Mutational analysis of a minibinder against a Flavobacterium OsmC/OhrA protein

The target was the organic hydroperoxide reductase OsmC/OhrA from an unclassified Flavobacterium, possibly a single domain of it, with the sequence: MENILSYQVKTTWKESRVGEISSPVLNNVIEVATPPEFAKGIAGLWSPEHLLAGAVSSCFMTTFLAVAEKMRMKFIRFDCTATLFLERTEGKLNAIQITIHPTITVSNSHDSGKGLKVLDVSAKSCIISNMLKPEITIIPQIIVEMHRTV

The starting design was a 93-residue minibinder with the sequence: RKMDGTLIFEVKRDDDDDDDDDEEEERRYRREIREARREFRRAAREIARERGERFAGFFFEDDDEEEEEEEEVEEVEEEDGRITVTFRVRPPR

Here is the predicted structure of the unmutated complex.
């Protein structure tokens, strides 16, 4: 039986500092470029930096969804912002920190603590963020949204 | 790994409800805020103990009278049918 999972993507250069990321098992491609803060960078396109932040935020979301289901937590909305911080020191660029801002909206006041516990378990279980070297800081937010009753 | 915590409580009006002066709703709302705050603080305290670390912005070591209890800050804002209650507990100083 297969004990190894693999996920393959291909990056193809197109022109200048622009390329495309694809996979034969995916319906869409991602256009990528050097970010504008670097030489010959291009604004308005995905960059390796954005893809790394996106891998973190999306991993957190998919982990949250699985954990929330297992812990039987209902929620209205989930949002997750991940920010990658780079520092240039003496001409070298280092990834120094990643912050993760997950927000869960729940409809029941009793779920505010459960929401936080679900986020804590998600943080421990998120494979992508756990394999990265930069310091990871998680700043959770729980919103309890009440609807008026008649 | 560090974890800061913020709790926001919103009251949202349904399309089929025009009355925002309901006294019964106000009493239910206050009860729900207190419950949400209690549950959030309990969870944060448990997480901090399990990890052996502090939440930045939250410091839940014990309920004992260390300076942490004096440093809890609660802000209540009401705007456009949204009541935001922000709870912060900071380190003793």
């Amino acid at each position: 039986m297969e004990n190894i999972l693999s996920y393959q993507v291909k990056t193809t250069w197109k022109e200048s500092r622009v390329g495309e990321i694809s996979s034969p098992v995916l319906n869409n491609v991602i256009e990528v470029a050097t970010p504008p803060e670097f030489a010959k960078g291009i604004a308005g396109l995905w960059s390796p930096e954005h893809l790394l932040a996106g891998a973190v935020s999306s991993c957190f979301m998919t982990t949250f969804l699985a954990v929330a289901e297992k812990m039987r937590m209902k929620f209205i909305r989930f949002d997750c912002t991940a920010t990658l911080f780079l520092e240039r020191t003496e001409g070298k660029l280092n990834a120094i920190q990643i912050t993760i801002h997950p927000t869960i909206t729940v409809s029941n006041s009793h779920d505010s603590g459960k929401g936080l516990k679900v986020l804590d378990v998600s943080a421990k279980s998120c494979i992508i963020s756990n394999m990265l070297k930069p310091e990871i800081t998680i700043i959770p937010q729980i919103i309890v949204e009440m609807h008026r009753t008649v | 790994r560090k974890m800061d915590g913020t709790l926001i409580f919103e009251v949202k009006r349904d399309d089929d409800d025009d009355d925002d002066d309901d006294e019964e709703e106000e009493r239910r709302y206050r009860r729900e805020i207190r419950e949400a705050r209690r549950e959030f603080r309990r969870a944060a305290r448990e997480i901090a103990r399990e990890r052996g670390e502090r939440f930045a912005g939250f410091f839940f070591e014990d309920d004992d009278e260390e300076e942490e209890e004096e440093e809890e800050v609660e802000e209540v804002e009401e705007e456009d049918g949204r009541i935001t209650v922000t709870f912060r507990v900071r380190p003793p100083r």

The site had two parts. The binder's first strand paired with the target strand around I142 to M146, while its first helix lay along the target helix running from S109 to K124. The binder's N-terminal loop reached target N130, I136 and I138. All structures and binding changes reported here are computational predictions, not experimental observations. Each design was built on the current lead, initially the starting design, and compared with it.

For K12L+R28T, the predicted binding outcome was a wash. On the binder strand, leucine gave up K12's salt bridge to target E145 but escaped the like charge of R77, and it still touched E145 and H147. On the binder helix, T28 lost the hydrogen bond to the H147 backbone. These polar contacts appeared dispensable, or their loss was offset.

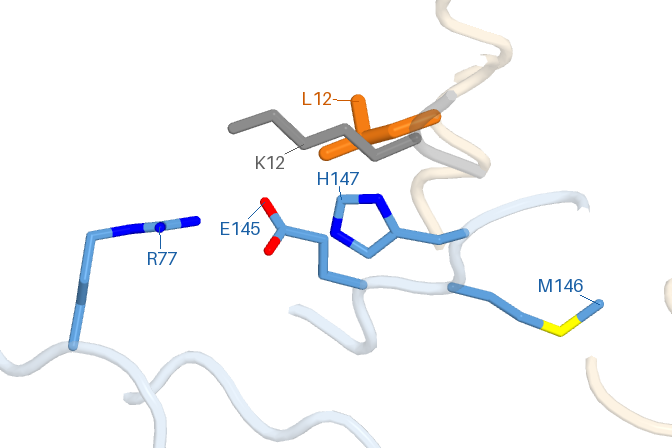
K12L beside target R77, E145, M146 and H147, with the old side chain gray, the new one orange and target residues blue. These views use one predicted model apiece and draw its polar contacts as dashes; the description keeps to bonds found in a majority of the models.

In silico, T6K+D14L+D21G left affinity about unchanged. Binder position 6 lost its backbone hydrogen bonds to target P140 and I142, and I8 lost one to V144, while L14 settled against H147. Position 21 had no steady contact either way. A gain at one end of the strand may have balanced looser pairing at the other.

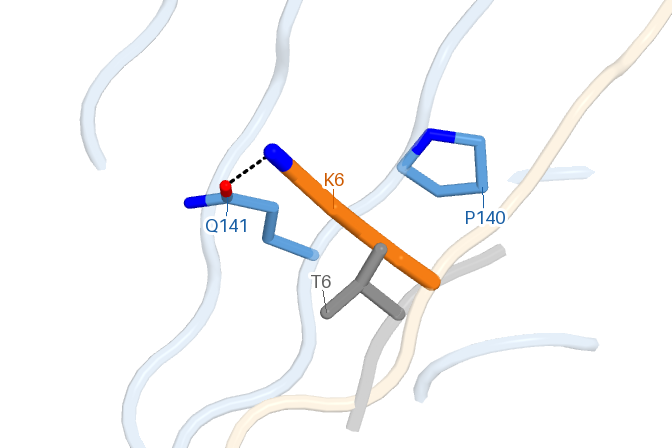
T6K with target P140 and Q141.

According to the model, L7T+E10Y probably lowered affinity. Binder L7 had rested on target I142, and E10 had touched I143 while pairing with the V144 and M146 backbone. The variant could not be placed reliably, so its contacts were unknown. Either the smaller, polar threonine or the bulky tyrosine might have disturbed the pairing.

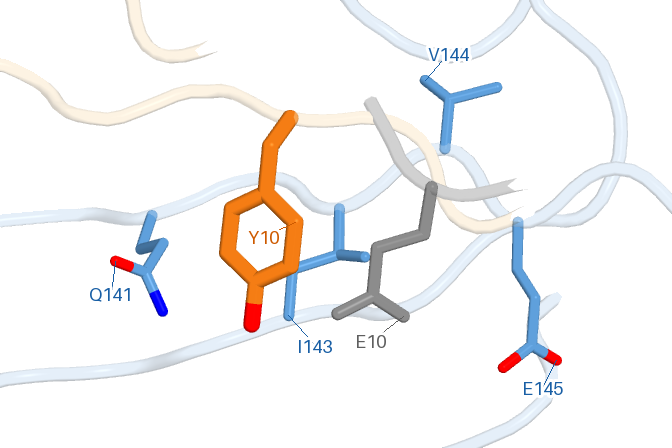
E10Y, with the variant laid onto the earlier design's pose, beside target Q141, I143, V144 and E145.

The F40I+I47R+E50Q variant was predicted to bind worse. No dependable pose emerged. On the binder helix, F40 had contacted target S112, L116 and I142, I47 had met L116 and D120, and E50 had formed a salt bridge with K124. Shrinking one hydrophobic side chain and charging another plausibly spoiled the cover over L116, although the loss could not be assigned to one mutation.

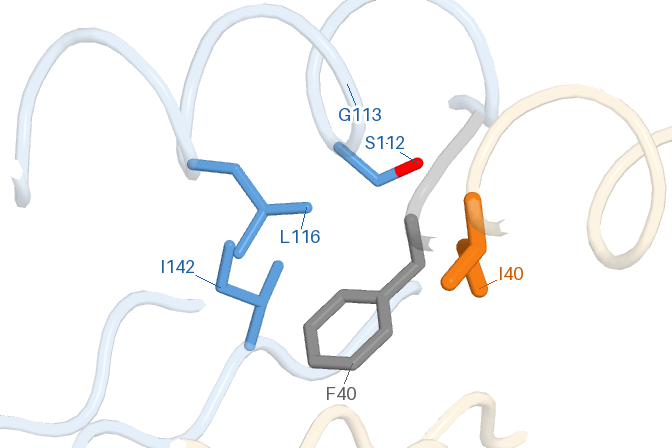
F40I with target S112, G113, L116 and I142.

Next came A36V+I47M, and modelled affinity worsened. Binder A36 had sat against target S109, its backbone hydrogen-bonded to S112, where a branched valine may not fit. Methionine kept position 47 hydrophobic but changed the shape offered to L116 and D120. With the binding mode uncertain, both explanations remained conjecture.

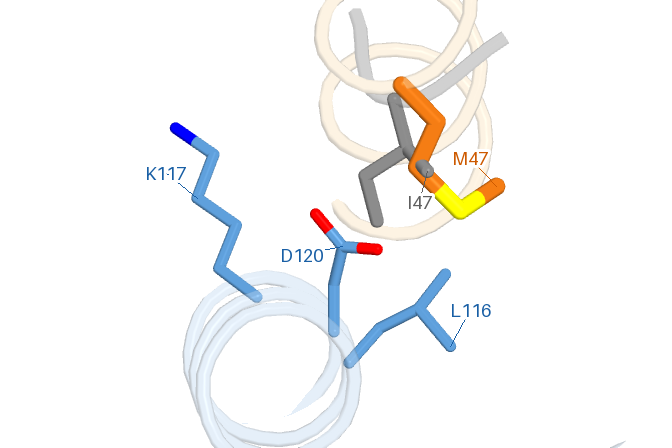
I47M, with the variant laid onto the earlier design's pose, beside target L116, K117 and D120.

Relative to the current lead, L7Y+F40Y was a predicted loss. The model found no convincing placement for it. Binder L7 and F40 had both touched target I142, and the two tyrosines may have crowded this greasy patch or buried hydroxyl groups without partners.

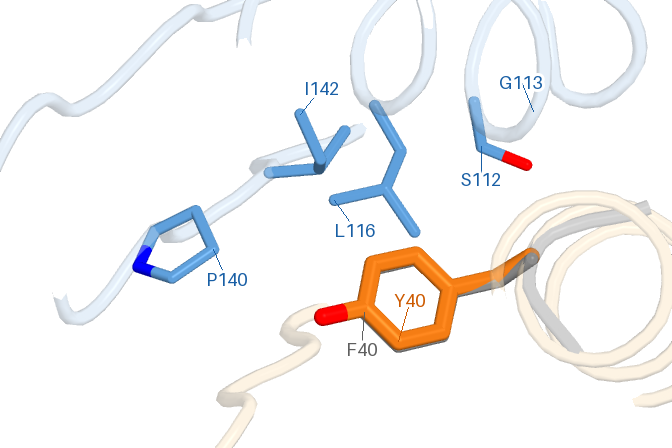
F40Y with target S112, G113, L116, P140 and I142.

The calculations indicated that D21G+F55M should not alter affinity. Both positions lay in binder loops and made no lasting target contact before or after mutation. Binder R28 lost its hydrogen bond to the target H147 backbone, which again appeared to matter little.

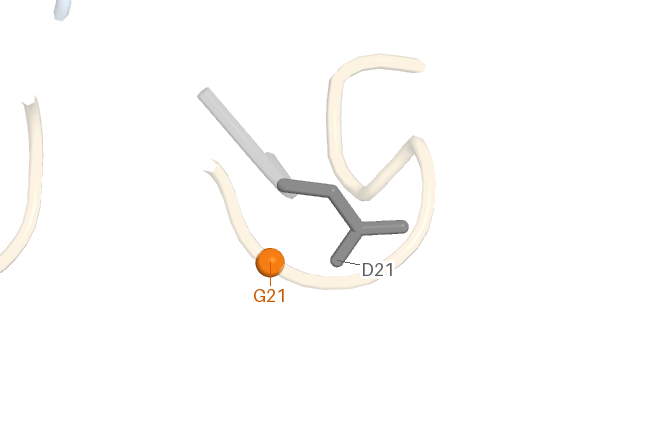
D21G, with no target residue close enough to be drawn.

The model suggested that I8A+D22H+A43H probably weakened binding. It yielded no trustworthy complex. Binder I8 had covered target Q141 and I143, a surface that alanine would largely expose. A43 had nestled against G113, L116 and K117, where histidine might be too large. D22 had only grazed R148, making it the least obvious cause.

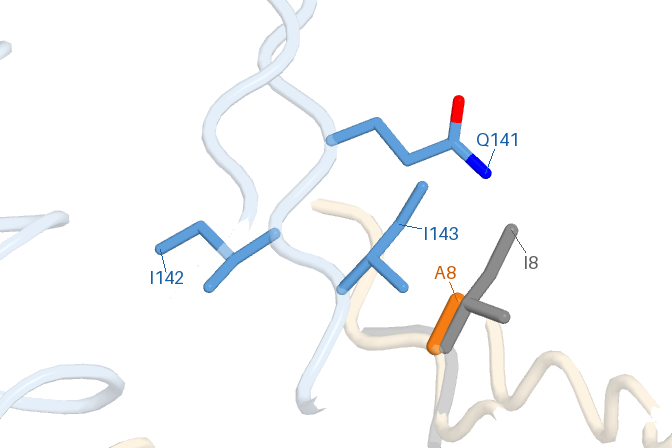
I8A with target Q141, I142 and I143.

The E10T+E35I variant probably bound better, by the model's estimate. Binder T10 kept the backbone hydrogen bonds to target V144 and M146 and, although it lost contact with I143, removed a negative charge next to E145. Threonine also suits a strand. On the helix, I35 traded a hydrogen bond to target H110 for nonpolar contact with both S109 and H110, and binder E32 and E39 gained contacts with the same pair. Either mutation could have supplied the gain, and both were carried forward.

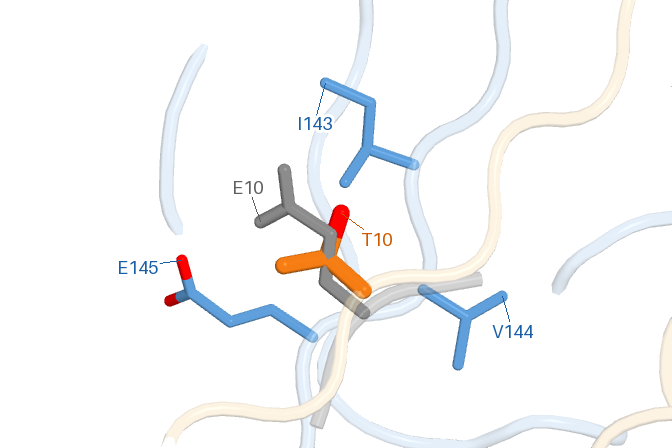
E10T with target I143, V144 and E145.

With L7W+K12R, computed affinity improved. The pose shifted, and binder W7 lay against target L116 and P140, whereas leucine had touched I142. R12 kept the salt bridge to E145, still near R77, and added contact with I143 and a backbone hydrogen bond to V144, suggesting that the strands had slid relative to each other. T6 lost its backbone pairing, but binder R1 gained hydrogen bonds involving target A123, N130 and L132. The broad indole may have favored this arrangement by bridging the target's helix and the loop at P140, though it was not tested alone. This design became the current lead.

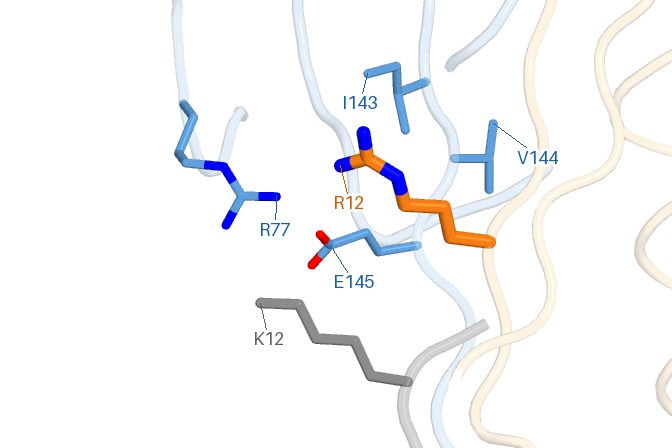
K12R, with the old binder laid onto the new pose, beside target R77, I143, V144 and E145.

Against that lead, the predicted outcome for F9L+R82K+V89I was a gain. In the shifted pose, binder F9 had touched target S112; leucine instead met I142, arguably a better partner for a hydrophobic side chain. Binder V11 moved from M146 to V144, and R28 came against M146. On the binder's third strand, K82 gave up a salt bridge to E145, and position 89 remained without steady target contact. Better nonpolar fit was a plausible explanation, but no mutation was isolated. All three were retained.

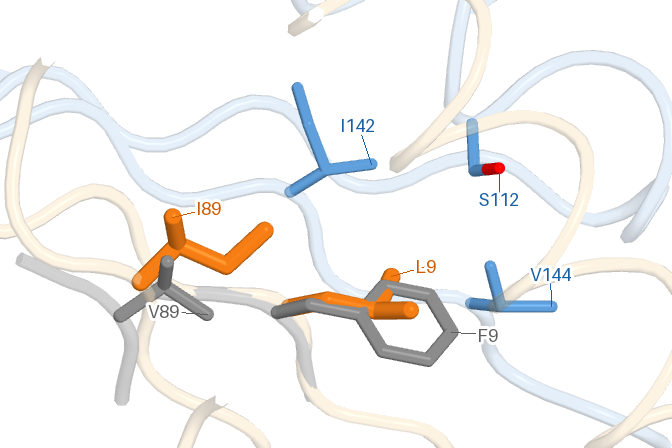
F9L and V89I with target S112, I142 and V144.

In silico, R12N+R51E lowered affinity. Binder N12 preserved the backbone pairing but lost the salt bridge to target E145 and the contact with I143. E51 replaced a salt bridge to D120 with like-charge proximity, despite finding a new partner in K124. Since K12L had shed the E145 bridge without evident cost, the charge reversal was the likelier cause, although that earlier design had a different pose.

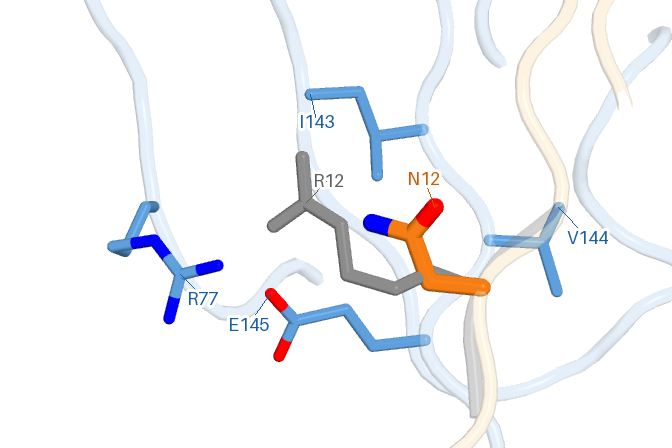
R12N with target R77, I143, V144 and E145.

Per the model, D14A+Y29L probably did not change affinity. Binder D14 had only brushed target M146 and H147, whereas alanine touched E145 and H147 and formed a backbone hydrogen bond with M146. L29 contacted M146 as tyrosine had. Binder D16 lost contact with R148, possibly cancelling the benefit, and the current lead stood.

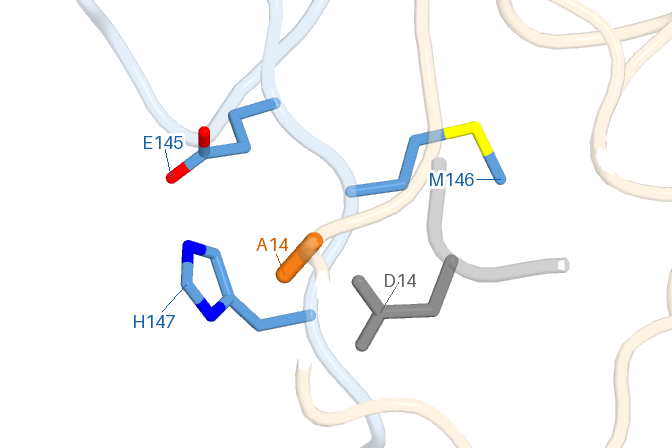
D14A, with the old binder laid onto the new pose, beside target E145, M146 and H147.

The D14A+D62G variant was expected to bind about equally well. Binder A14 again paired with target M146 and touched H147, while loop position 62 made no steady contact. D18 gained a salt bridge to target R148, and R28 left M146. For a second time, extra pairing at this end of the strand brought no evident advantage.

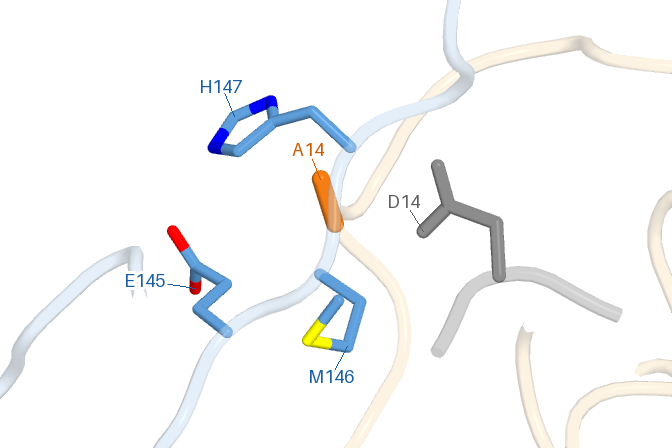
D14A in the D14A+D62G variant, with the old binder laid onto the new pose, beside target E145, M146 and H147.

For M3G+G5M+Y29L, predicted affinity fell. Binder M3 had occupied a largely hydrophobic patch formed by target L116, L119, D120, I138 and P140, and glycine lost all of these contacts. M5 lost the backbone hydrogen bond that G5 had made to I138, and R1 lost hydrogen bonds to A123, S129 and N130. L29 still touched M146 and had been tolerated alongside D14A, so release of the N-terminal loop was the probable cause.

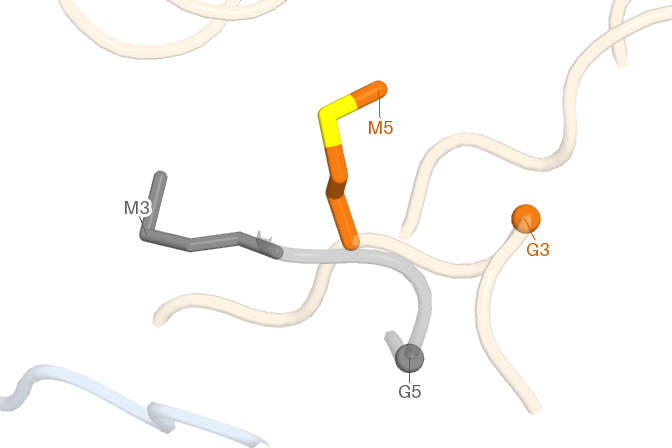
M3G and G5M, with the old binder laid onto the new pose and no target residue close enough to be drawn.

Compared with the current lead, I35T+A43V made little predicted difference. Binder T35 kept contact with target S109 and H110, suggesting that isoleucine was not essential there. V43 stayed against G113 and K117 but lost L116, and the salt bridge to K117 passed from binder E46 to E50. The helix seemed able to absorb these modest changes in size.

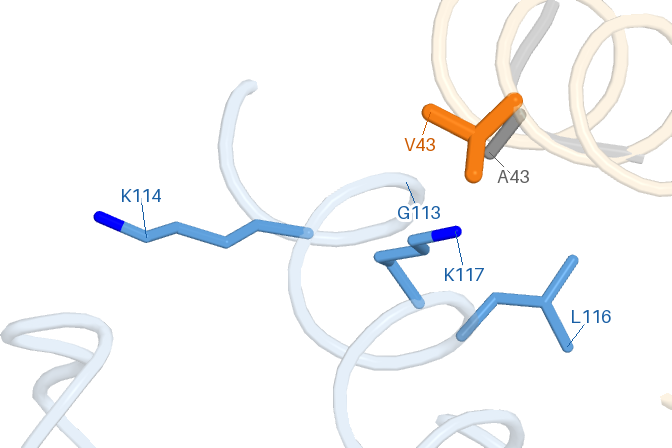
A43V with target G113, K114, L116 and K117.

In the calculations, E39P+R51K reduced affinity. Binder E39 had leaned on target H110, whereas proline only skimmed the nearby residues and, lacking an amide hydrogen, may have distorted the helix. K51 kept the positive charge but not the salt bridge to D120, perhaps because lysine is shorter than arginine. Either change could explain the loss.

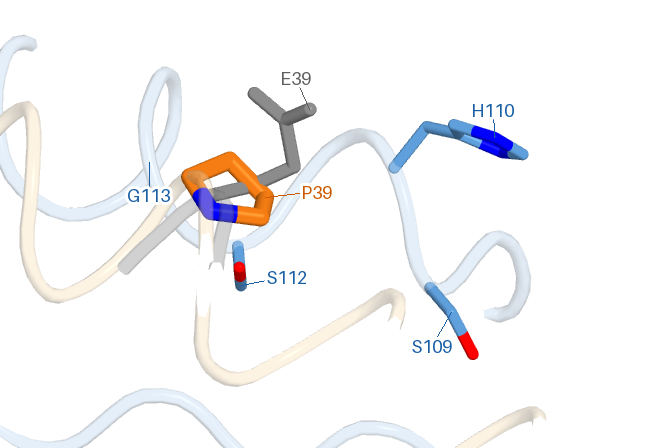
E39P with target S109, H110, S112 and G113.

The best design overall carried L7W+F9L+E10T+K12R+E35I+R82K+V89I. It had a confidently modelled interface and was predicted to bind far better than the starting design. Its sequence was: RKMDGTWILTVRRDDDDDDDDDEEEERRYRREIRIARREFRRAAREIARERGERFAGFFFEDDDEEEEEEEEVEEVEEEDGKITVTFRIRPPR

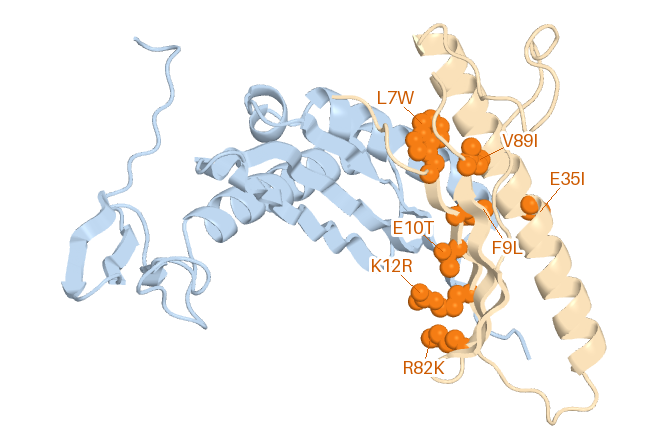
The whole final complex, with the target pale blue, the binder pale orange and the side chains that differ from the start as orange spheres.

Taken together, the predictions favored a binder that paired its first strand with target P140 to M146 and covered the hydrophobic surface around L116 and I142. On that strand, they favored tryptophan at 7, isoleucine at 8, leucine at 9, an uncharged threonine at 10 and arginine at 12, facing target E145. In the N-terminal loop, the favored arrangement had M3 filling the patch between target L116, L119 and I138, with R1 and G5 supplying hydrogen bonds. On the binder helix, the predictions favored phenylalanine at 40 and isoleucine at 47 over target L116, small side chains at 36 and 43, isoleucine or threonine at 35, and arginine at 51 opposite target D120.

The changes to avoid were those seen in predicted losses: trimming binder M3 or I8, replacing F40 or I47, placing tyrosine at 7 or 10, adding bulk at 5 or 36, and introducing proline at 39, histidine at 43, or glutamate or lysine at 51. Binder positions 14, 21, 28, 29, 55 and 62 appeared tolerant. Because mutations were always combined, each of these preferences remained an inference.